Designing an antibody Fv against a Trametes EF-hand protein

One loop arginine stands out at this site, because the starting antibody reaches it with both its heavy and its light chain. It belongs to the target, an EF-hand domain-containing protein from Trametes. The structures described here are computed, and every shift in binding is likewise a prediction, with no measurement behind it.

Target sequence: MSFYLKHRNFKVMASIFKISTGDRHSIRWEDFVHTMSALGFRYSTNKGSQRTFKPRRSELKPNFRCHEERQLDAYRQDVIAPKLTAHFGWTASSFKLKQ

Starting Fv: VH: QVQLPESGPRLVKPSETLSLTCSVSGESISNLQAIWTWIRQHPGKGLEWIGNIYFGGDADYSPSLKTRLTISIDTSKNQFYLRLNSATAADTAVYYCARTIKVYNDEKGSQEKMVVWGQGTTVTVSS VL: DIVMTQSPLSLPVTPGEPASISCRSSQSLVDSDGNIELDWYLQKPGQSPQLLIYLASKRASGVPDRFSGSGSGTYFTLKISRVEAEDVGVYYCMQDLLEPWTFGQGTKVEIK

This is the structural model for those sequences.
Amino acid sequence: MSFYLKHRNFKVMASIFKISTGDRHSIRWEDFVHTMSALGFRYSTNKGSQRTFKPRRSELKPNFRCHEERQLDAYRQDVIAPKLTAHFGWTASSFKLKQ
Amino acid sequence: QVQLPESGPRLVKPSETLSLTCSVSGESISNLQAIWTWIRQHPGKGLEWIGNIYFGGDADYSPSLKTRLTISIDTSKNQFYLRLNSATAADTAVYYCARTIKVYNDEKGSQEKMVVWGQGTTVTVSS
Amino acid sequence: DIVMTQSPLSLPVTPGEPASISCRSSQSLVDSDGNIELDWYLQKPGQSPQLLIYLASKRASGVPDRFSGSGSGTYFTLKISRVEAEDVGVYYCMQDLLEPWTFGQGTKVEIK
Repeated sequence: MSFYLKHRNFKVMASIFKISTGDRHSIRWEDFVHTMSALGFRYSTNKGSQRTFKPRRSELKPNFRCHEERQLDAYRQDVIAPKLTAHFGWTASSFKLKQ
Repeated sequence: QVQLPESGPRLVKPSETLSLTCSVSGESISNLQAIWTWIRQHPGKGLEWIGNIYFGGDADYSPSLKTRLTISIDTSKNQFYLRLNSATAADTAVYYCARTIKVYNDEKGSQEKMVVWGQGTTVTVSS
Repeated sequence: DIVMTQSPLSLPVTPGEPASISCRSSQSLVDSDGNIELDWYLQKPGQSPQLLIYLASKRASGVPDRFSGSGSGTYFTLKISRVEAEDVGVYYCMQDLLEPWTFGQGTKVEIK
């Protein structure tokens, strides 16, 4: 299944999943939350740095938890990418730029 | 304290666009956790969810209204909006805006939900 | 869409007596973490709805302890241990597990 994302959200996933050479960049937490919202998740906070992404329209996807980072640098992205793959089955091929 | 007054025309002619504003005071509309909601209530009837708008401007709509409905947000004015095209008499209702925040507090298992409703605004669709 | 069905739709009450309202959902309201995404709202005459109960059983801030919620899966109950005159209005169950968010038809509670 493919997601078609507007440019600002596509850049986030392109960085995390290394979709093209030169896509990697630091990601502000707010931009990650915005991208997850575009993918159909609502966002909630817990005490400490733990955060929850919950599907809005499909209960087939379980809640995803991760720790908030002010900036997701390259190696934090390398930590979160396999978690997203294990949890949702997402890969570089899951995301396409919306025309 | 958070307040959510609704505003807009009280009378809308059939086939025209129903447009409402929810003005948010007491908090920023740019809240990562907030769900901004429109709900309506037809005369003598129950509550009907219209749609939500989330941080970043993503909106979800009731399937029965989706083809005519736009919900949008203006963070600089601290407002969010309802636009319903091609109005009919069936759209006559009291319209509410609301804001929902859920906080999961894992220490001692606390979970909290906070919901604020506007006062409601009556819109009549009639020739 | 998750259908929410309330019973009864009209509930005449005598002050001081208990009251009970049920709500049934067409599918489970339990999310992947075990949260039961079921609210109860009261709309008093001429007012906006107000949240009474969330997560099936938790009272919202300021709600008197005579109100209690219970239930699991697809069947939920709101109880008022001793009805007071100020409790009149229309009670709605609502699910926000999945969009579209859906309400029950409402239960009108009135003094007989």

Antibody residues carry H: for the heavy chain or L: for the light chain, and target residues have no prefix. Numbering runs sequentially along each chain and follows no antibody scheme.

The arginine is R56, part of a basic surface that includes R42, K47, K54, R57 and R65. Beside this surface lies a helix presenting E30, V33, H34, S37 and A38. At the start, CDR-H1 and CDR-H2 meet the helix, CDR-H3 follows the strand from R42 to K47, and the light chain covers much of the stretch from K54 to R65. Each design is made from the current lead and compared with it, beginning with the starting Fv. Edits carry forward only when a design becomes the current lead.

1. H:D58G + H:Y104I is expected to reduce affinity. In CDR-H2, glycine gives up the aspartate's hydrogen bonds to S37 and the A38 backbone. In CDR-H3, isoleucine rests against N46, losing the tyrosine's contact with S44 and its backbone pairing with T45. Either loss could be responsible.

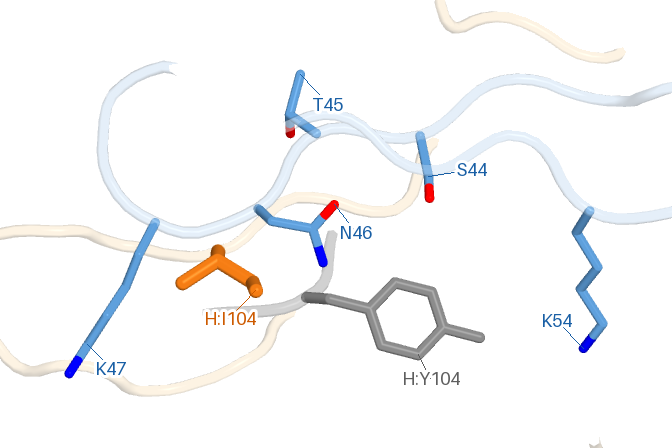
H:Y104I near S44, T45 and N46, with the old side chain in gray, the new one in orange and target residues in blue. These views use one predicted model apiece and draw its polar contacts as dashes; the text counts only contacts that most of the models share.

2. H:L32I + H:V103I ranks about level with the current lead. The CDR-H1 leucine lies against E30, V33 and Y43, whereas its isomer keeps only Y43, which may be enough for a nonpolar residue here. In CDR-H3, H:103 only grazes T45 with either side chain.

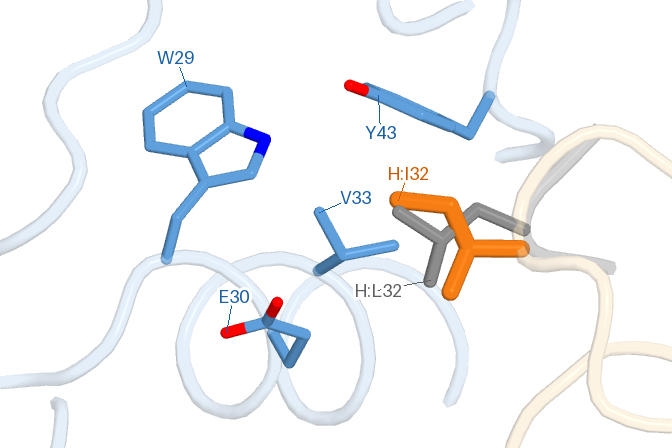
H:L32I beside W29, E30, V33 and Y43.

3. H:D58P + H:E107R + L:L98Q is computed to be unfavorable. Proline still touches S37 but cannot make the aspartate's hydrogen bonds. The charge reversal in CDR-H3 removes a salt bridge to K47, and glutamine in CDR-L3 loses the leucine's close fit along R57, S58 and E59. With separate patches disturbed together, the cost cannot be assigned to one.

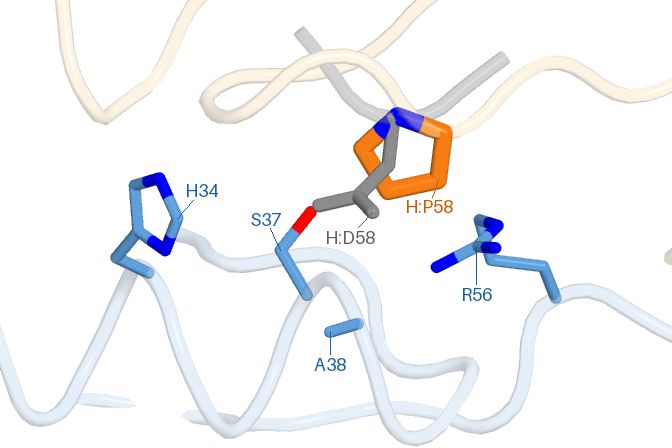
H:D58P with H34, S37, A38 and R56.

4. L:S32R + L:D33E, both in CDR-L1, ranks worse. Glutamate preserves the aspartate's hydrogen bond to N63 and salt bridge to R65. Arginine, much longer than serine, bonds to the backbone of L60 instead of N63, and across the interface H:D58 trades its hydrogen bonds to the helix for a salt bridge with R56. The larger side chains may shift how the whole Fv sits.

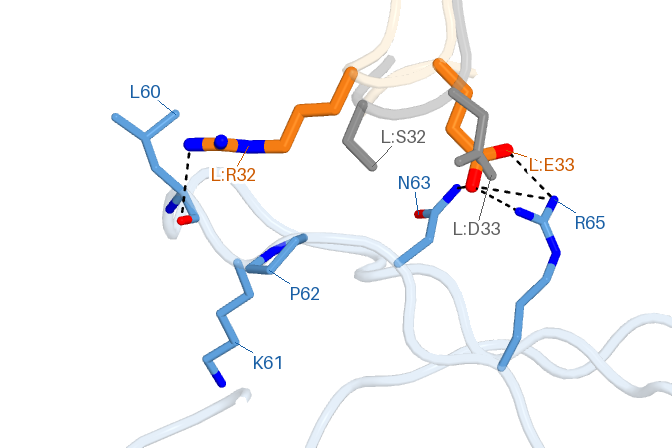
L:S32R + L:D33E alongside L60, P62, N63 and R65.

5. H:F55K + H:Y104Q + L:E99Q is expected to reduce affinity. Lysine in CDR-H2 gains a salt bridge to E30, and L:Q99 in CDR-L3 retains the backbone pairing with R56. H:Q104, however, makes no lasting contact, and neighboring H:N105 leaves K47. A loosened CDR-H3 is a plausible cause, and the new salt bridge does not rescue the design.

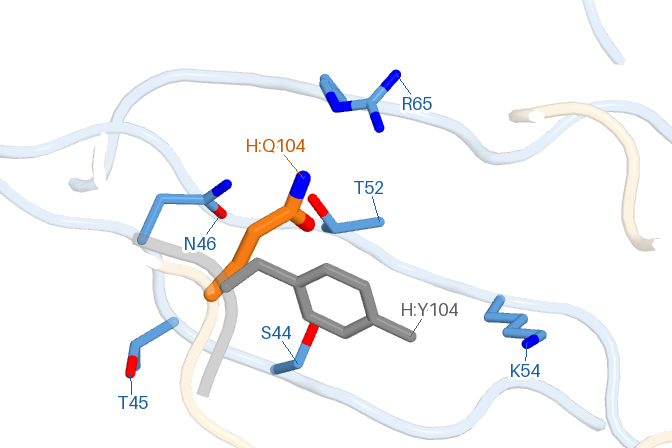
H:Y104Q among S44, T45, N46, T52 and K54.

6. With H:L32E + H:D60N, the design ranks worse. Glutamate stays against V33 and Y43 but loses E30, whose negative charge it shares. In CDR-H2, neutral asparagine forfeits the salt bridges to R56 and R57. Both edits look electrostatically costly, since one adds an acid near an acid and the other removes one from between bases.

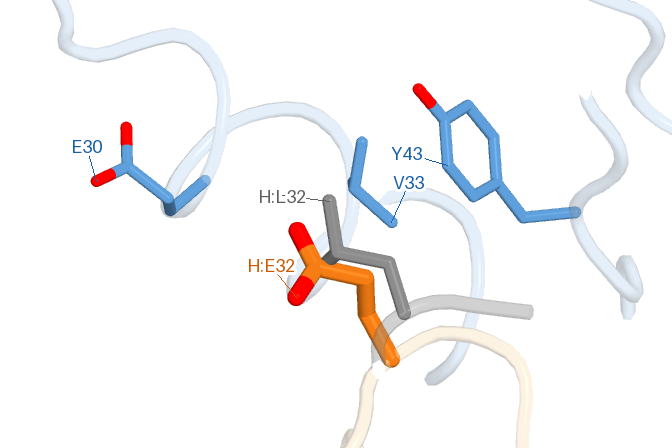
H:L32E next to E30, V33 and Y43.

7. H:Q33D + H:K102P is expected to enhance affinity, and this design becomes the current lead. In CDR-H1, glutamine simply rests on T45, whereas aspartate hydrogen-bonds to it and touches Y43. In CDR-H3, the lysine holds a positive charge near R42 and K54, while proline is neutral and settles against S44. Relief of repulsion is a likely contribution, though this comparison cannot separate the edits.

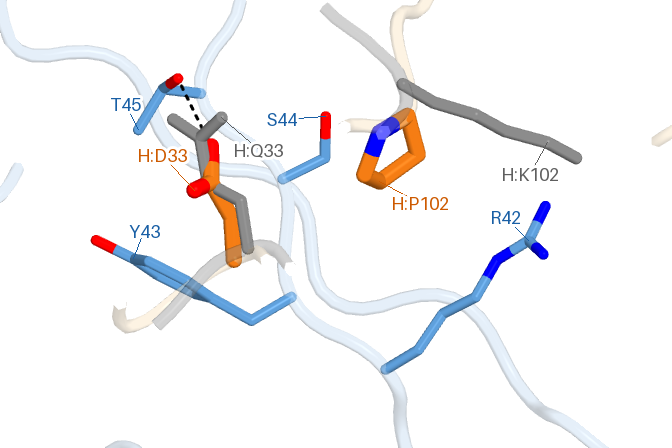
H:Q33D + H:K102P along R42, Y43, S44 and T45.

8. H:D33H + H:Q111P + L:E99S is computed to be roughly neutral. Histidine keeps Y43 but drops the hydrogen bond to T45, a residue that the new CDR-H3 proline now touches. Serine loses the glutamate's packing against R56 while preserving the backbone pairing, a bond that does not involve the side chain. Small gains and losses may cancel.

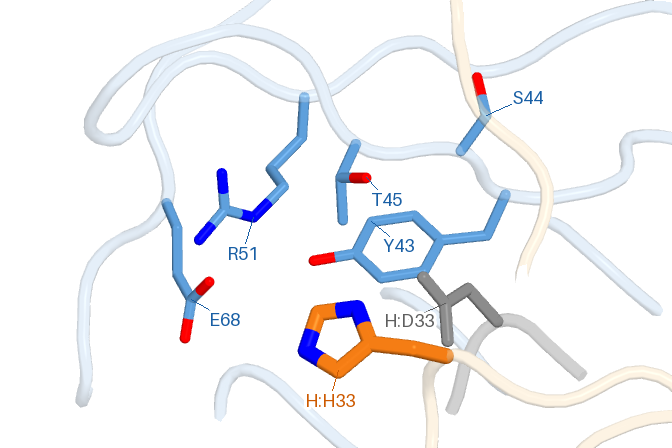
H:D33H near Y43, S44 and T45.

9. H:D58L + L:E37P + L:E99Y ranks far worse. No reliable binding pose emerges, so the new contacts are unknown. In the current lead, H:D58 hydrogen-bonds to S37, L:E37 of CDR-L1 forms salt bridges with R42 and K54, and L:E99 lies against R56. Stripping three acids from opposite a basic surface could explain the drop, as could backbone strain from proline.

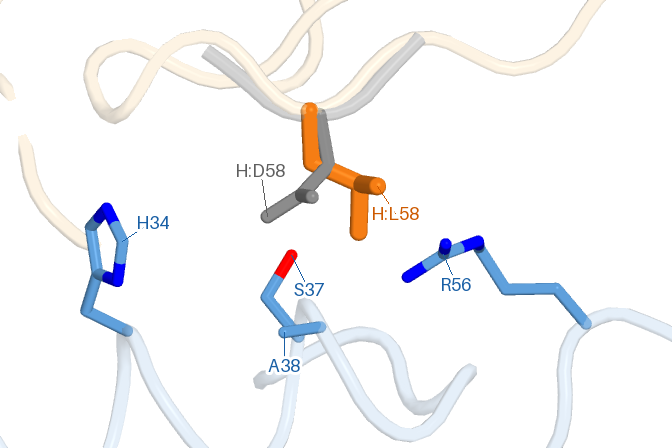
H:D58L laid onto the earlier design's pose, with H34, S37, A38 and R56.

10. H:V103I + H:D106E leaves predicted affinity about the same. Neither new CDR-H3 side chain holds a steady contact, and of the old pair only the aspartate brushes N46 and K47. Elsewhere, a salt bridge forms at R56 and another breaks at K54, with no apparent net effect.

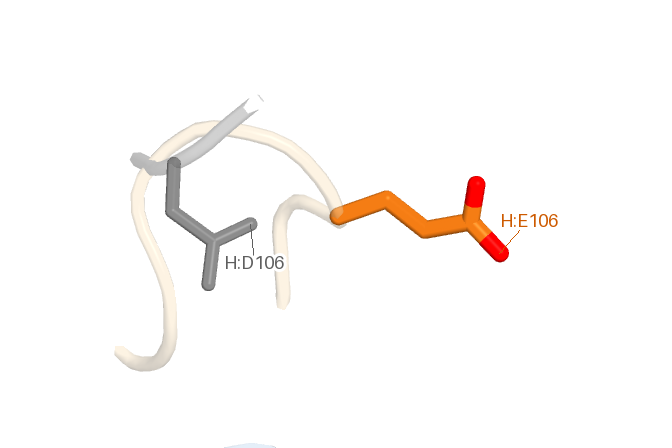
H:D106E, with the old binder laid onto the new pose and no target residue close enough to draw.

11. H:D33Q + H:D106E ranks alongside the current lead. The restored glutamine touches Y43 and hydrogen-bonds to T45, much as aspartate does, and H:E106 bonds to N46. Since H:33 reverts without evident cost, H:K102P probably supplies most of the gain in design 7, unless H:D106E is masking a loss here.

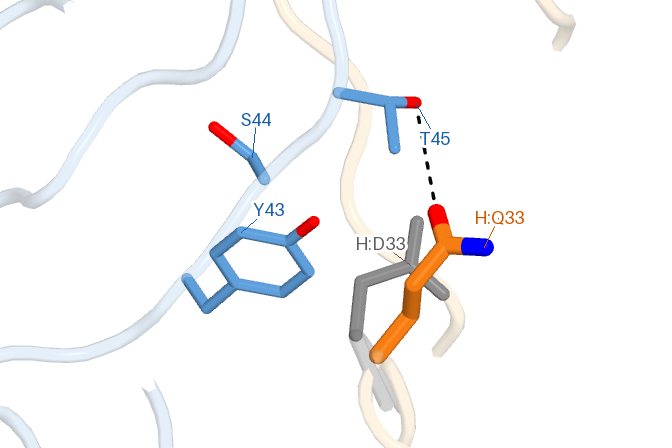
H:D33Q beside Y43, S44 and T45.

12. H:I101R + H:V103I + H:D106E is computed to be favorable, and all three CDR-H3 edits pass into the current lead. H:E106 now bonds to the G48 backbone, and the H:Y104 backbone bonds to T45. Only H:I101R distinguishes this design from design 10, so it makes the difference in this setting. Yet neither isoleucine nor arginine there has a stable target contact, which suggests an indirect effect, perhaps on loop shape.

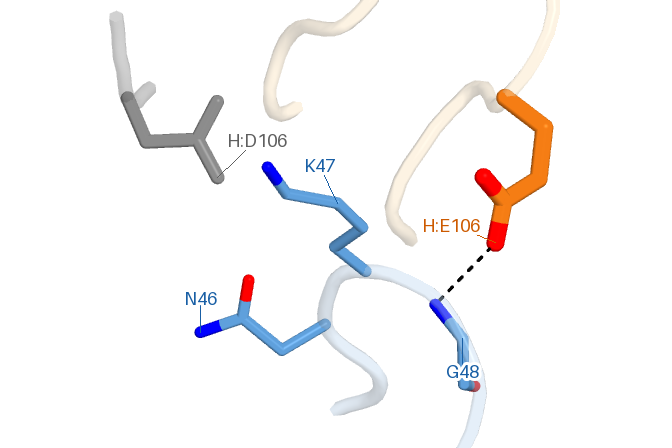
H:D106E near N46, K47 and G48, with the old binder laid onto the new pose.

13. H:L32D + L:L97P is expected to reduce affinity. Aspartate keeps Y43 but loses E30, echoing the glutamate of design 6. In CDR-L3, proline sits against R42 and K54, where leucine only skims the target, and adjacent L:D96 swaps a backbone hydrogen bond to R42 for a salt bridge. An acid near E30 is again suspect, although proline may share the cost.

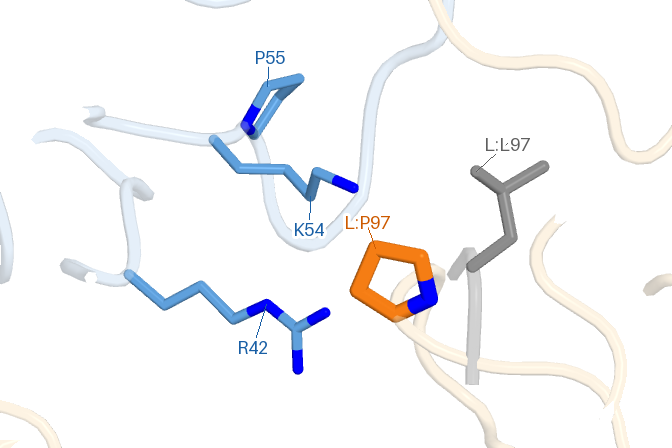
L:L97P with R42, K54 and P55.

14. H:Y104L + L:S32R + L:W101Y is computed to be strongly unfavorable. Leucine touches S44 but lacks the tyrosine's backbone bond to T45 and its contacts with N46 and K47, and H:E106 releases G48. Arginine again bonds to L60 in place of N63, while L:101 in CDR-L3 stays marginal. The first two edits recall designs 1 and 4, and their costs may add up.

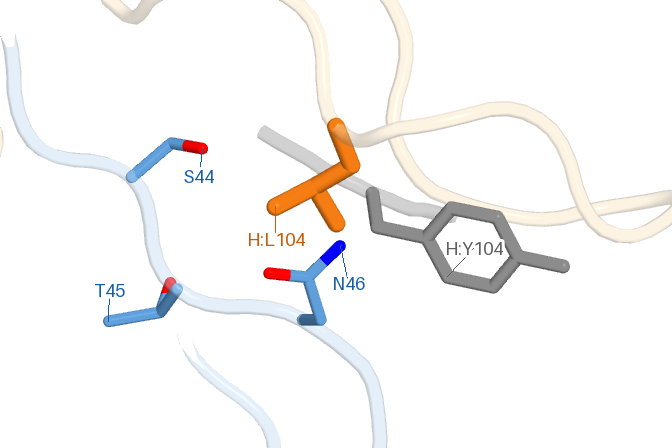
H:Y104L by S44, T45 and N46, with the old binder laid onto the new pose.

15. H:D33W + H:Y54D + L:L98S ranks far worse. The modelled pose is too uncertain to read contacts from. The edits put a bulky ring beside Y43, remove the CDR-H2 tyrosine that lies against R42 and R56, and shrink the leucine covering R57 through E59. Crowding or lost packing could each account for the result.

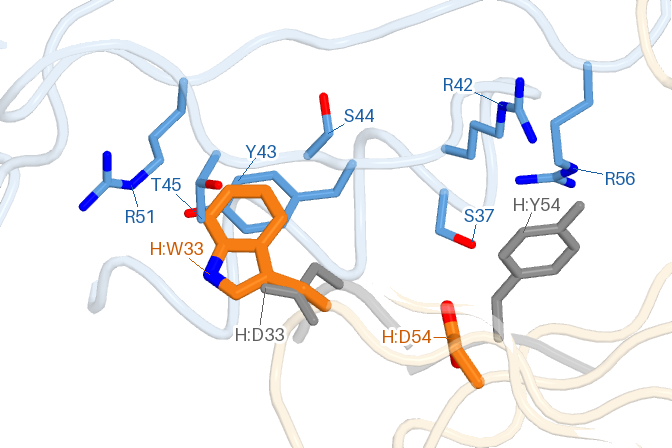
H:D33W + H:Y54D laid onto the earlier design's pose, with R42, Y43, T45 and R56.

16. For H:D58Y + L:Q27Y, expected affinity is about unchanged. H:Y58 gives up the hydrogen bond to S37 but spreads over H34, S37 and A38 and bonds to N9. In CDR-L1, L:Y27 meets E59 more closely than glutamine does. The aspartate at H:58 thus seems replaceable when other contacts compensate.

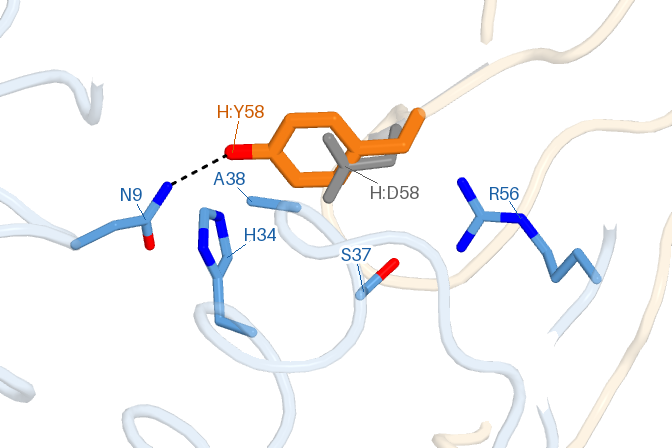
H:D58Y among N9, H34, S37 and A38.

17. H:P102N + L:K58N is computed to make little difference. Asparagine at H:102 has only a glancing contact with S44, where proline fits closely, and L:58 in CDR-L2 engages the target in neither form. This suggests that design 7 owes more to removing lysine than to adding proline.

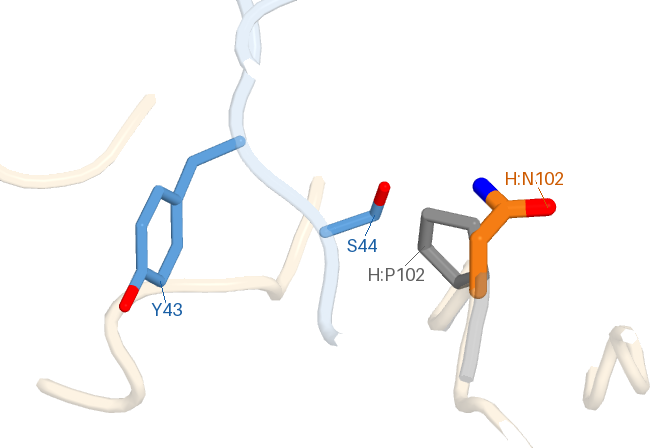
H:P102N next to Y43 and S44.

18. H:F55V + H:Y104F ranks about the same as the current lead. Valine surrenders most of the contact that H:F55 makes with E30, V33 and H34, although H:L32 picks up V33. H:F104 reproduces the tyrosine's contacts with T45, N46 and K47, so the ring appears to matter more than the hydroxyl.

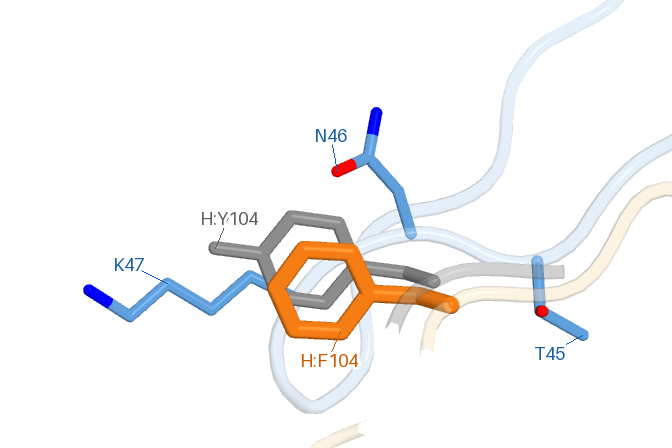
H:Y104F against T45, N46 and K47.

Design 12 is the best overall, carrying H:Q33D + H:I101R + H:K102P + H:V103I + H:D106E with an unchanged light chain. It ranks far better than the starting Fv, and its interface is predicted with confidence.

Final Fv: VH: QVQLPESGPRLVKPSETLSLTCSVSGESISNLDAIWTWIRQHPGKGLEWIGNIYFGGDADYSPSLKTRLTISIDTSKNQFYLRLNSATAADTAVYYCARTRPIYNEEKGSQEKMVVWGQGTTVTVSS VL: DIVMTQSPLSLPVTPGEPASISCRSSQSLVDSDGNIELDWYLQKPGQSPQLLIYLASKRASGVPDRFSGSGSGTYFTLKISRVEAEDVGVYYCMQDLLEPWTFGQGTKVEIK

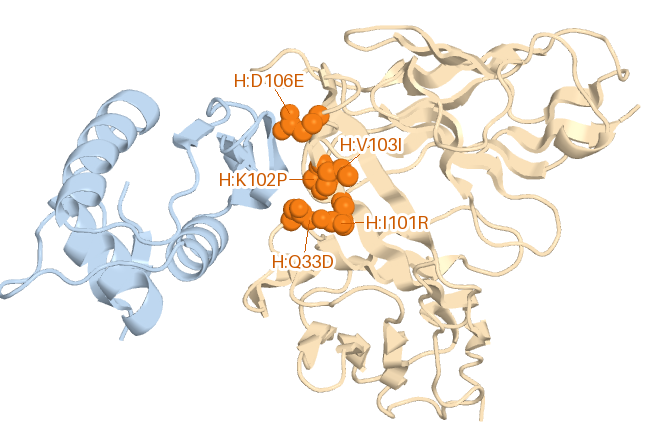
The whole final complex, with the target in pale blue, the binder in pale orange and side chains that differ from the start as orange spheres.

Along the target's strand, the predictions favor a CDR-H3 with a neutral residue at H:102, either proline or asparagine, in place of a lysine beside R42 and K54. They also favor arginine at H:101, tried only with H:I103 and H:E106, where it seems to act without gripping the target. H:104 appears to need an aromatic ring, since tyrosine and phenylalanine both serve, while isoleucine, glutamine and leucine occur only in designs that rank worse.

Across the basic surface, the favored designs keep acids at H:60 for R56 and R57, at L:31 and L:37 for K54, and at L:33 for R65. They also keep the packing of H:Y54 and L:L98, a small serine at L:32, and leucine or isoleucine at H:32. At H:58, aspartate and tyrosine each offer both packing and a hydrogen bond. There is more freedom at H:33, H:55 and L:99, though large aromatics at H:33 and L:99 appear only in designs that rank far worse.

The predictions argue against acids at H:32, arginine at L:32 and the removal of acids that pair with the target's bases. These cautions rest on edits made in combination, so they are firmest where the pattern repeats, as it does at H:32, H:104 and L:32.